The target was a DUF402 domain-containing protein from Alicyclobacillaceae.

Target sequence: MALREGRVQQIHKREERGIDRSNEPFVIEKLVRRPGLVVVQRPAFEQGYTNHLREIYPQWGIAVSTCMDKGVPVKHPRLRFDHYVDLVKVWEDQEYIYVEDMYVDVLLYERSYYHIIDLEEFGQAIFSRQMSLAEARRVLDNTQRFVDSFKRSRLSYQVWKHKYGVHRRYP

Starting minibinder sequence: MEELLRRLSPEERDIFDELVEMARANELTADHAYRMYKVAKVNGFSSAYLALMRGLVAELRRRERRRRGRRRR

Co-folded model of the target and the binder:
């Protein structure tokens, strides 16, 4: 099944640029690639912070976005969440890393709670055949695994990274 | 449109106006606007705000399709 435009972010492996899900080019300020982790830093979307950081964990099927102000994580200036988690599918070719939105998102509030959003739209995507049942099952499994691990991390993404991030992903 | 704008709280109006200014400056993508809409919905923003945001997202999607030289039905 062909993927719809507007769901796939493309990250160039060597040139400091990408193509966002609106099919618009964006500047990559910094790209770090490690086994089990791709980190993309780009300019902030709006006033109130300096950079947007996206930490992509292919084996977890998630991408975590954080507003950064001069190297320090901050809440989104208007809507006050600490992190925005996308459920994603990740693959690559010779030139690009592809990050596909899989409809489910999780809002994180550091040391407080989380909020799973877009389950209705996820269901509609299954009904309209925008993903396979196997993909849908994987998204649900990954969502459950992530929120359970986040809870075991005292509802802290910083703790989660120490327990499950790059260092814990090396067997 | 004007009736919906009058129904917004001061906070809702301030956020919406900022997003409109970003859109006019070509600094707002449909994808980002949609994420802002989803978070606002979960945060219990008014139906007037959500309706205005749906309109803004739709407009941004139309602009992006035109930039790609294609039209969608």
């Amino acid at each position: 099944m062909a993927l719809r435009e507007g769901r796939v972010q493309q990250i160039h492996k060597r040139e400091e640029r990408g193509i966002d899900r609106s099919n618009e080019p964006f500047v990559i300020e910094k790209l770090v690639r490690r086994p089990g982790l791709v980190v993309v830093q780009r300019p902030a979307f709006e006033q109130g912070y300096t950079n947007h950081l996206r930490e992509i964990y292919p084996q977890w099927g998630i991408a975590v976005s954080t507003c950064m102000d001069k190297g320090v994580p901050v809440k989104h200036p208007r809507l006050r969440f600490d992190h925005y988690v996308d459920l994603v599918k990740v693959w690559e070719d010779q030139e690009y890393i592809y990050v596909e939105d899989m409809y489910v998102d999780v809002l994180l509030y550091e040391r407080s709670y989380y909020h799973i959003i877009d389950l209705e739209e996820f269901g509609q995507a299954i009904f309209s055949r925008q993903m396979s049942l196997a993909e849908a099952r994987r998204v649900l499994d990954n969502t459950q695994r992530f929120v359970d691990s986040f809870k075991r991390s005292r509802l802290s993404y910083q703790v989660w990274k120490h327990k499950y991030g790059v260092h814990r992903r090396y067997p | 449109m004007e009736e919906l704008l009058r129904r917004l709280s001061p906070e809702e109006r301030d956020i919406f106006d900022e997003l409109v200014e970003m859109a006019r400056a070509n600094e707002l993508t449909a994808d980002h606007a949609y994420r802002m809409y989803k978070v606002a919905k979960v945060n219990g923003f008014s139906s007037a705000y959500l309706a205005l945001m749906r309109g803004l997202v739709a407009e941004l999607r139309r602009r992006e399709r035109r930039r790609r030289g294609r039209r969608r039905r």

All structures and changes in binding reported here were computed, and none was measured.

## Candidate 1: V42A

Val42, in binder helix 3, packed against target His115 and Ile117. Relative to the starting design, the first incumbent, V42A was predicted to bind far worse. The candidate could not be placed reliably on the target. In this sequence background, the interface may have been too marginal to tolerate a smaller hydrophobic side chain.

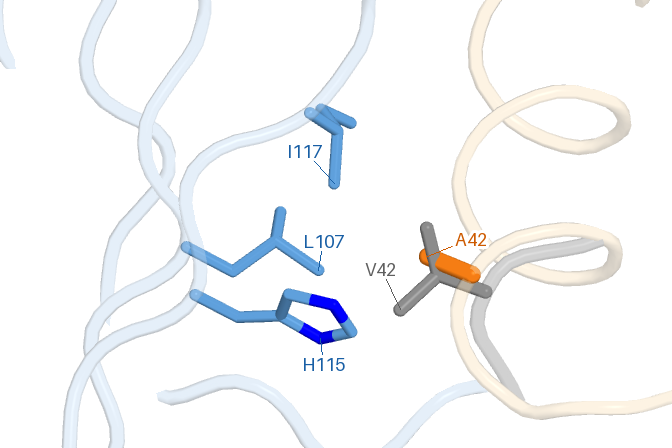
V42A beside target Leu107, His115 and Ile117, with the old side chain in gray, the new one in orange and target residues in blue. Each close-up shows one of several predicted models, with close polar atoms joined by dashes; the discussion ignores those that don't recur across predictions.

## Candidate 2: M22R, H32E, Y34R, M36D

Met22, in binder helix 2, lay against target Glu46. In helix 3, His32 packed on target Phe45 and hydrogen-bonded to Glu46, Tyr34 hydrogen-bonded to target Glu121, and Met36 rested on target His76 and Leu79. Predicted binding fell sharply, and no dependable complex emerged. Acids beside target Glu46 and the nonpolar Leu79 were plausible liabilities, but the individual effects could not be separated.

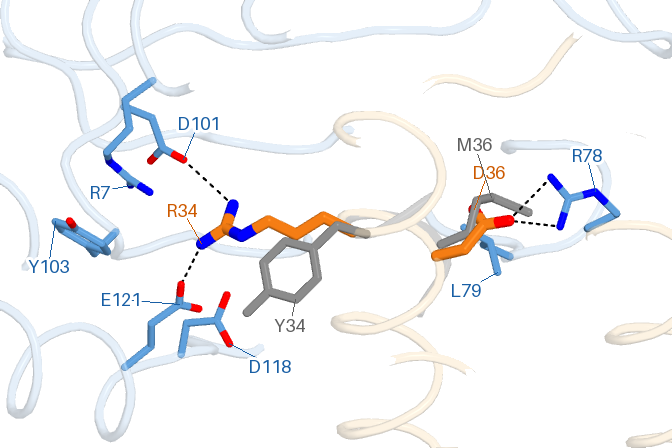
Y34R and M36D, with target residues including Arg78, Leu79, Asp118 and Glu121.

## Candidate 3: R35K

Arg35, in binder helix 3, packed on target Tyr84 and formed a salt bridge with Asp86, close to the like charges of target Arg21 and Arg54. R35K was expected to impair binding severely, and the binder's position became uncertain. Because lysine kept the charge, the result suggested a need for arginine's reach or its flat guanidinium group.

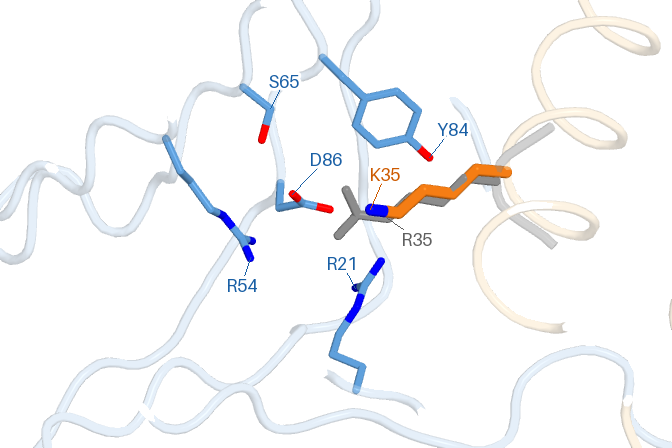
R35K among target Arg21, Arg54, Tyr84 and Asp86.

## Candidate 4: D14Y

Asp14, in binder helix 2, only grazed target Arg78. Relative to the incumbent, D14Y was predicted to bind worse. The tyrosine found no lasting partner, and binder Met36 lost its packing on target His76. Removing a negative charge near the target arginine may have cost a loose attraction.

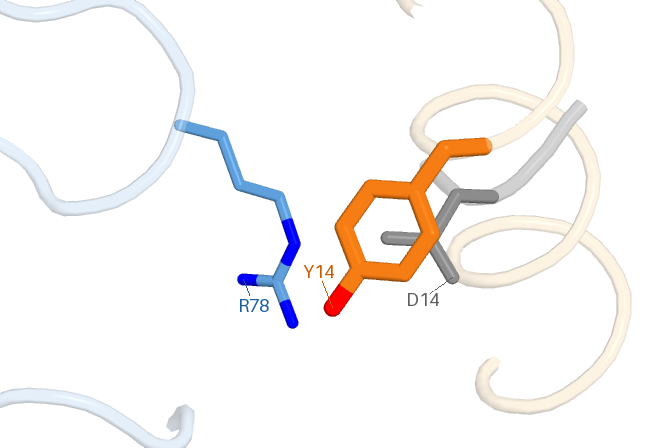
D14Y near target Arg78.

## Candidate 5: H32Y

His32, in binder helix 3, packed on target Phe45 and hydrogen-bonded to Glu46. With H32Y, predicted binding went up, and the candidate became the incumbent. Tyr32 kept those contacts, packed on target Glu46 as well, and hydrogen-bonded to target His76. Elsewhere, binder Met36 gained packing on target Phe81 and binder Arg54 on target Leu3, while binder Thr29 eased away from target Ser22. The larger ring likely filled the site better and carried its hydroxyl within reach of both polar partners.

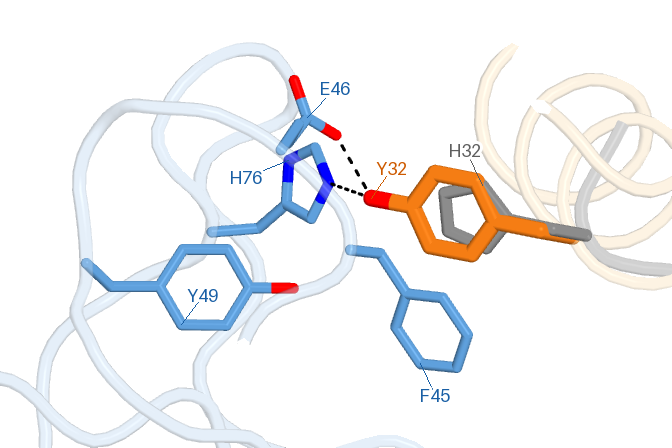
H32Y with target Phe45, Glu46, Tyr49 and His76.

## Candidate 6: M22R

Met22, in binder helix 2, packed on target Glu46. M22R made little difference to modelled binding, and the incumbent was retained. Arg22 kept the packing, formed a salt bridge with target Glu46 and hydrogen-bonded to the backbone of target Phe45. However, binder Glu18 lost packing on target Arg78, and binder Met36 on target Phe81. These losses may have offset the polar gains.

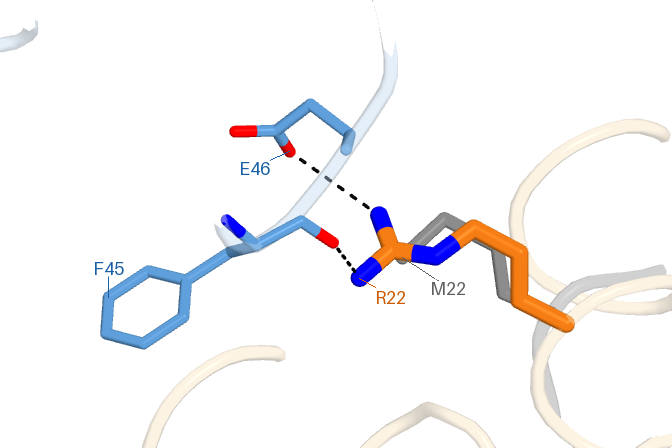
M22R beside target Phe45 and Glu46.

## Candidate 7: M22R, Y32E, Y34R, A51R

Binder Met22 touched target Glu46, and binder Tyr32 engaged target Phe45, Glu46 and His76. Binder Tyr34 packed on target Leu3 and Arg4 and hydrogen-bonded to Glu121, whereas Ala51, in binder helix 4, had no consistent partner. Relative to the incumbent, this combination was predicted to bind far worse, and it yielded no credible binding mode. Since M22R alone had been neutral, suspicion fell on the other substitutions, particularly the replacement of the interface tyrosines with charged residues.

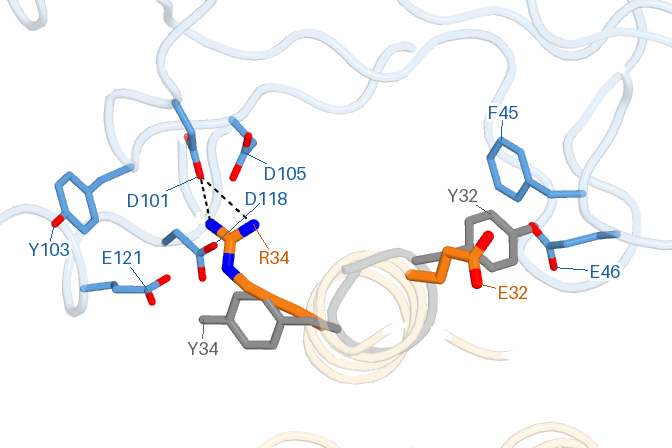
Y34R and Y32E, with target residues including Phe45, Glu46, Asp118 and Glu121.

## Candidate 8: R61M

Arg61, in binder helix 4, hydrogen-bonded to the backbone of target Leu3 and packed on Glu5. Predicted binding went down with R61M. Methionine made no persistent contact, so the likely cost was giving up a hold on the target's N-terminal segment with nothing in exchange.

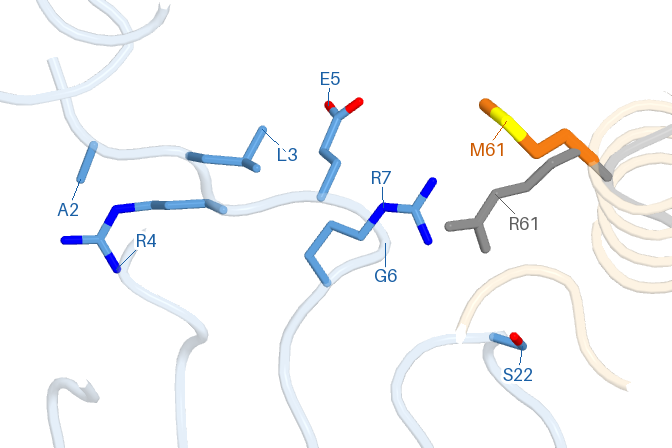
R61M near target residues including Leu3, Arg4, Glu5 and Ser22.

## Candidate 9: T29I

Thr29, in the loop before binder helix 3, made only glancing contact with target Asp20 and Ser22. T29I was predicted to weaken binding greatly, and the arrangement of the complex was left unresolved. Such light contacts did not explain the loss. Threonine often caps the start of a helix through its hydroxyl, a role that isoleucine could not have filled.

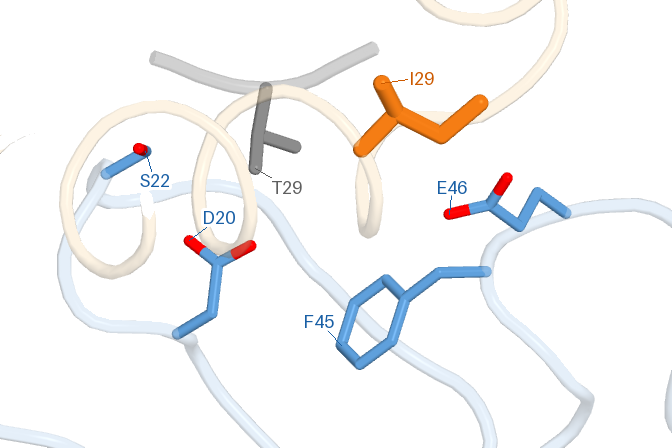
T29I laid onto the earlier design's pose, with target Asp20, Ser22, Phe45 and Glu46.

## Candidate 10: M36Q

Met36, in binder helix 3, packed against target His76, Leu79 and Phe81. Relative to the incumbent, M36Q was expected to bind far worse. No trustworthy placement was obtained. Glutamine is similar in length to methionine, so its polar amide was the likely mismatch with this largely nonpolar patch.

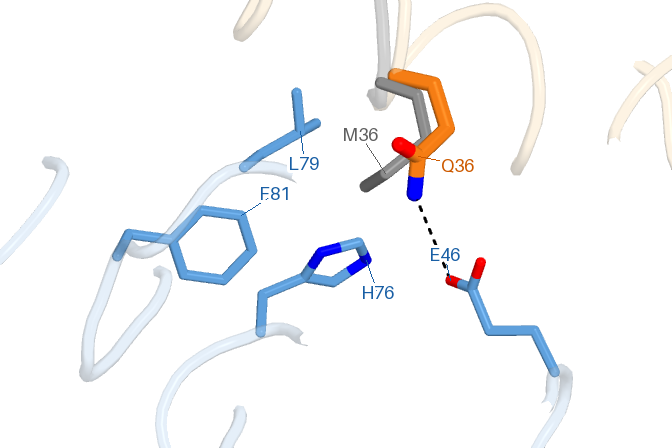
M36Q with target Glu46, His76, Leu79 and Phe81.

## Candidate 11: Y32L, M36W, V39W, R68E

Binder Tyr32 contacted target Phe45, Glu46 and His76, and binder Met36 contacted target His76, Leu79 and Phe81. Val39, also in helix 3, sat among target Leu79, Phe81, Tyr84 and Leu107, while Arg68, in helix 4, lay against target Asn23. Computed binding dropped steeply, with no well-defined complex. The tryptophans may have overfilled the hydrophobic patch, although the lost tyrosine hydroxyl or the charge reversal could also have contributed.

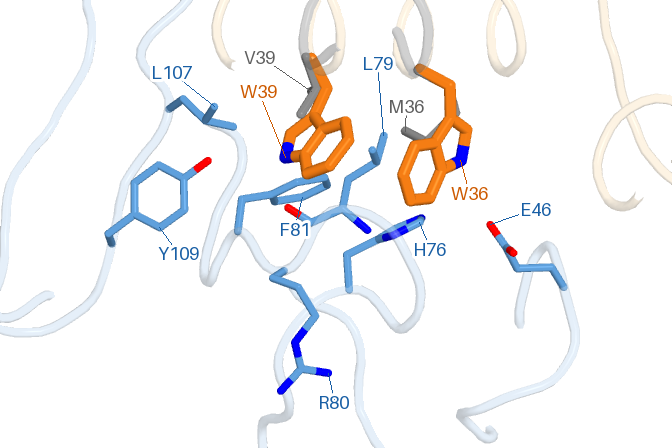
V39W and M36W laid onto the earlier design's pose, with target residues including His76, Leu79, Phe81 and Leu107.

## Candidate 12: R67Y

Arg67, in binder helix 4, formed a salt bridge with target Glu24. R67Y was predicted to impair binding. Tyr67 did not engage the target consistently. Binder Asp31 also lost its backbone hydrogen bond to target Ser22, and binder Tyr37 its packing on target Leu3, while binder Tyr34 shifted its packing from target Arg4 to Glu121. The charge pair may therefore have helped seat the wider interface.

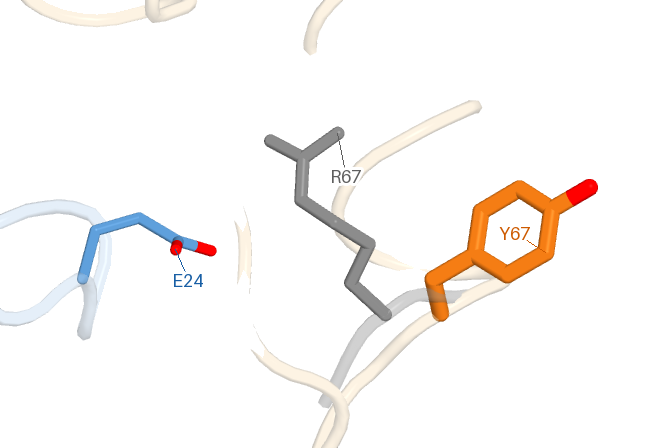
R67Y near target Glu24.

## Candidate 13: Y34F, Y37F, K38T, E64Q

Binder Tyr34 and Tyr37 both packed on target Leu3, and Tyr34 also touched target Arg4 and hydrogen-bonded to Glu121. Lys38, in the same helix, formed salt bridges with target Asp105 and Asp118 and a hydrogen bond with Tyr84. Glu64, in binder helix 4, hydrogen-bonded to target Ser22 near Glu24. Relative to the incumbent, the candidate was expected to bind far worse, and its orientation was uncertain. Loss of the lysine's charge network was a plausible cause, but no variant isolated it.

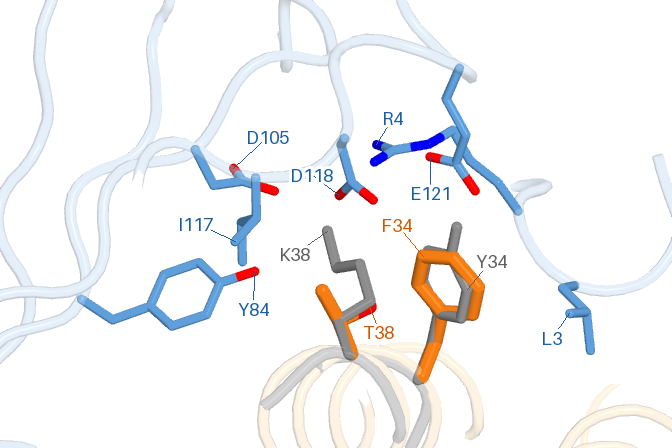
K38T and Y34F laid onto the earlier design's pose, with target residues including Tyr84, Asp105, Asp118 and Glu121.

## Candidate 14: N43Q

Asn43, late in binder helix 3, hydrogen-bonded to target Tyr109. Predicted binding rose with N43Q, which joined H32Y in the new incumbent. Gln43 preserved that bond and added one to the backbone of target Leu79, and binder Arg61 gained a salt bridge with target Glu5. The extra methylene likely let the amide span both partners.

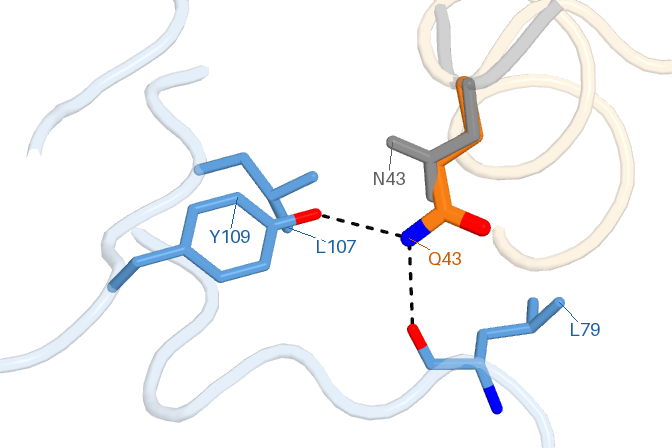
N43Q with target Leu79, Leu107 and Tyr109.

## Candidate 15: V42A

Binder Val42 still packed on target His115 and Ile117, now in a design carrying H32Y and N43Q. Here V42A was predicted to improve binding, and it was carried forward. Ala42 touched only target Ile117. Binder Asp31 gained packing on target Asp20 despite their like charges, and binder Tyr34 hydrogen-bonded to target Arg4, while binder Glu64 lost its bond to target Ser22.

The same substitution had caused a large predicted loss in candidate 1. With Tyr32 and Gln43 supplying more anchorage, the smaller side chain may have let the helix settle differently without dislodging it.

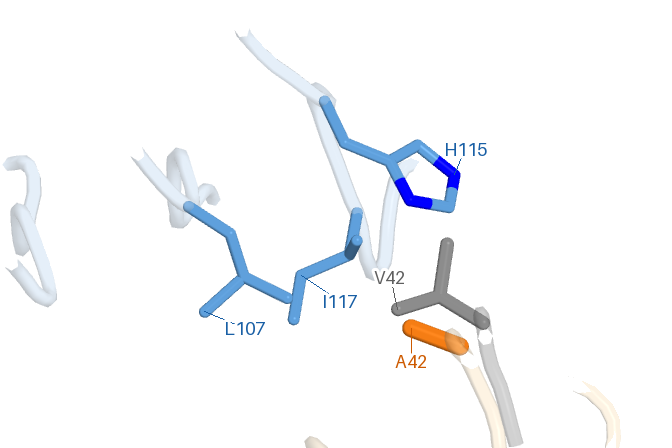
V42A with target Leu107, His115 and Ile117.

## Candidate 16: M36I

In the incumbent, binder Met36 packed on target His76 and Leu79. Relative to that design, M36I was predicted to bind far worse. Ile36 reached only target Leu79. Several other binder contacts disappeared, including the salt bridge from Arg35 to target Asp86 and the hydrogen bond from Tyr34 to target Arg4. Taken with M36Q, this suggested that the site required both nonpolar character and a long, unbranched chain.

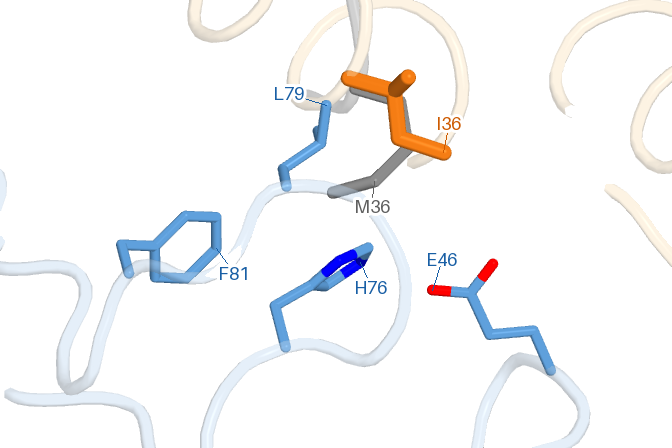
M36I with target Glu46, His76, Leu79 and Phe81.

## Candidate 17: I15A, M22R, V57I, R61L

In binder helix 2, Ile15 packed on target Arg78 and Met22 on target Glu46. In helix 4, Val57 packed on target Leu3, while Arg61 formed a salt bridge with target Glu5 and hydrogen bonds with target Ser22 and the Leu3 backbone. Computed binding went up, and all four substitutions entered the incumbent.

Ala15 still touched target Arg78, and Arg22 only brushed target Phe45, Glu46 and Gln47. Ile57 and Leu61 both packed on target Leu3, with Leu61 also meeting Glu5. Binder Asp14 took over the salt bridge to target Arg78 from binder Glu18, which gained contacts with target Glu46 and Gln47. The bonds from binder Tyr34 to target Arg4 and from binder Arg35 to target Asp86 were lost. Hydrophobic packing around target Leu3, which Met61 had not supplied, may have helped, but no single substitution could be credited.

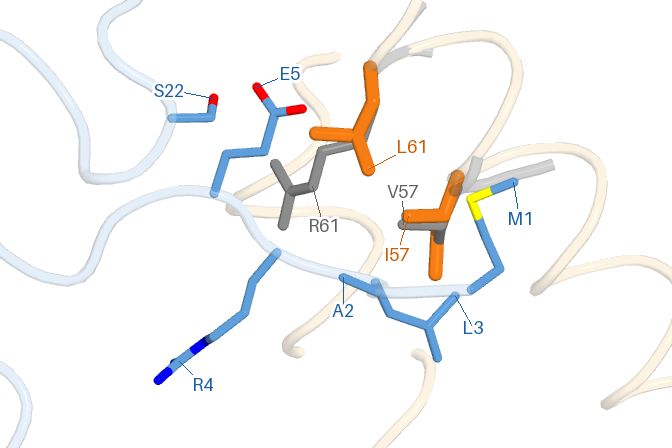
R61L and V57I, with target residues including Leu3, Arg4, Glu5 and Ser22.

## Candidate 18: E64N

Glu64, in binder helix 4, hydrogen-bonded to target Ser22 and packed against the like-charged Glu24. E64N left predicted binding about the same and was not adopted. Asn64 hydrogen-bonded to the backbone of target Ser22, while binder Arg68 lost its own bond to that backbone. Any relief of repulsion may have been balanced by the lost contacts.

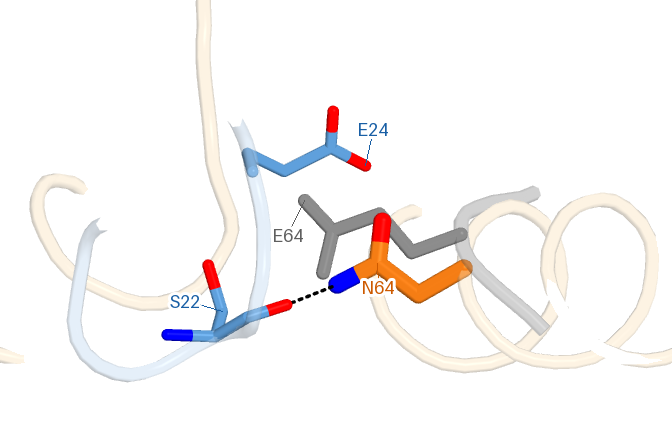
E64N beside target Ser22 and Glu24.

## Final design and target preferences

Candidate 17 was the best design overall, carrying I15A, M22R, H32Y, V42A, N43Q, V57I and R61L. Its interface was modelled with confidence, and it was predicted to bind far better than the starting design.

Final sequence: MEELLRRLSPEERDAFDELVERARANELTADYAYRMYKVAKAQGFSSAYLALMRGLIAELLRRERRRRGRRRR

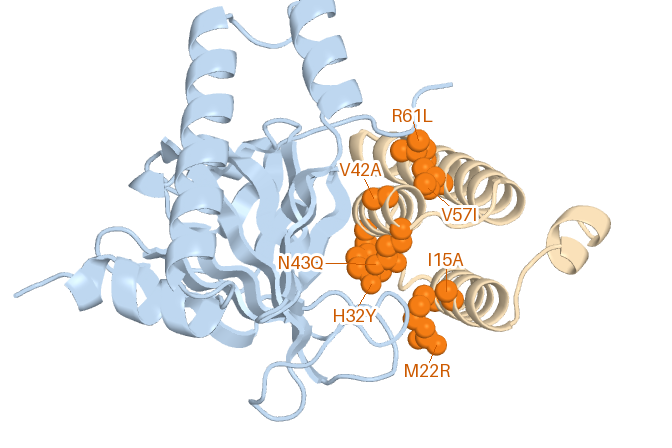
The whole final complex, with the target in pale blue, the binder in pale orange and the side chains that differ from the start as orange spheres.

The predictions favored an interface carried by binder helix 3. They preferred tyrosine at position 32 for target Phe45, Glu46 and His76, arginine at 35 against target Tyr84, methionine at 36 on the patch around target Leu79, and glutamine at 43 between target Tyr109 and the Leu79 backbone. Alanine at 42 was favored only once Tyr32 and Gln43 were present. Binder Val39 in the hydrophobic patch, Lys38 at target Asp105 and Asp118, and Tyr34 at target Glu121 also appeared worth keeping, although they were changed only in combinations.

On the flanks, the predictions favored an acid at binder position 14 near target Arg78, threonine at 29, and arginine at 67 opposite target Glu24. Branched hydrophobic residues at 57 and 61 suited target Leu3 as part of a joint change, while positions 22 and 64 tolerated the alternatives tested alone. The predictions argued against polar or β-branched residues at 36, lysine at 35, isoleucine at 29, and combinations that crowded helix 3 with tryptophans or replaced its interface tyrosines with charged residues.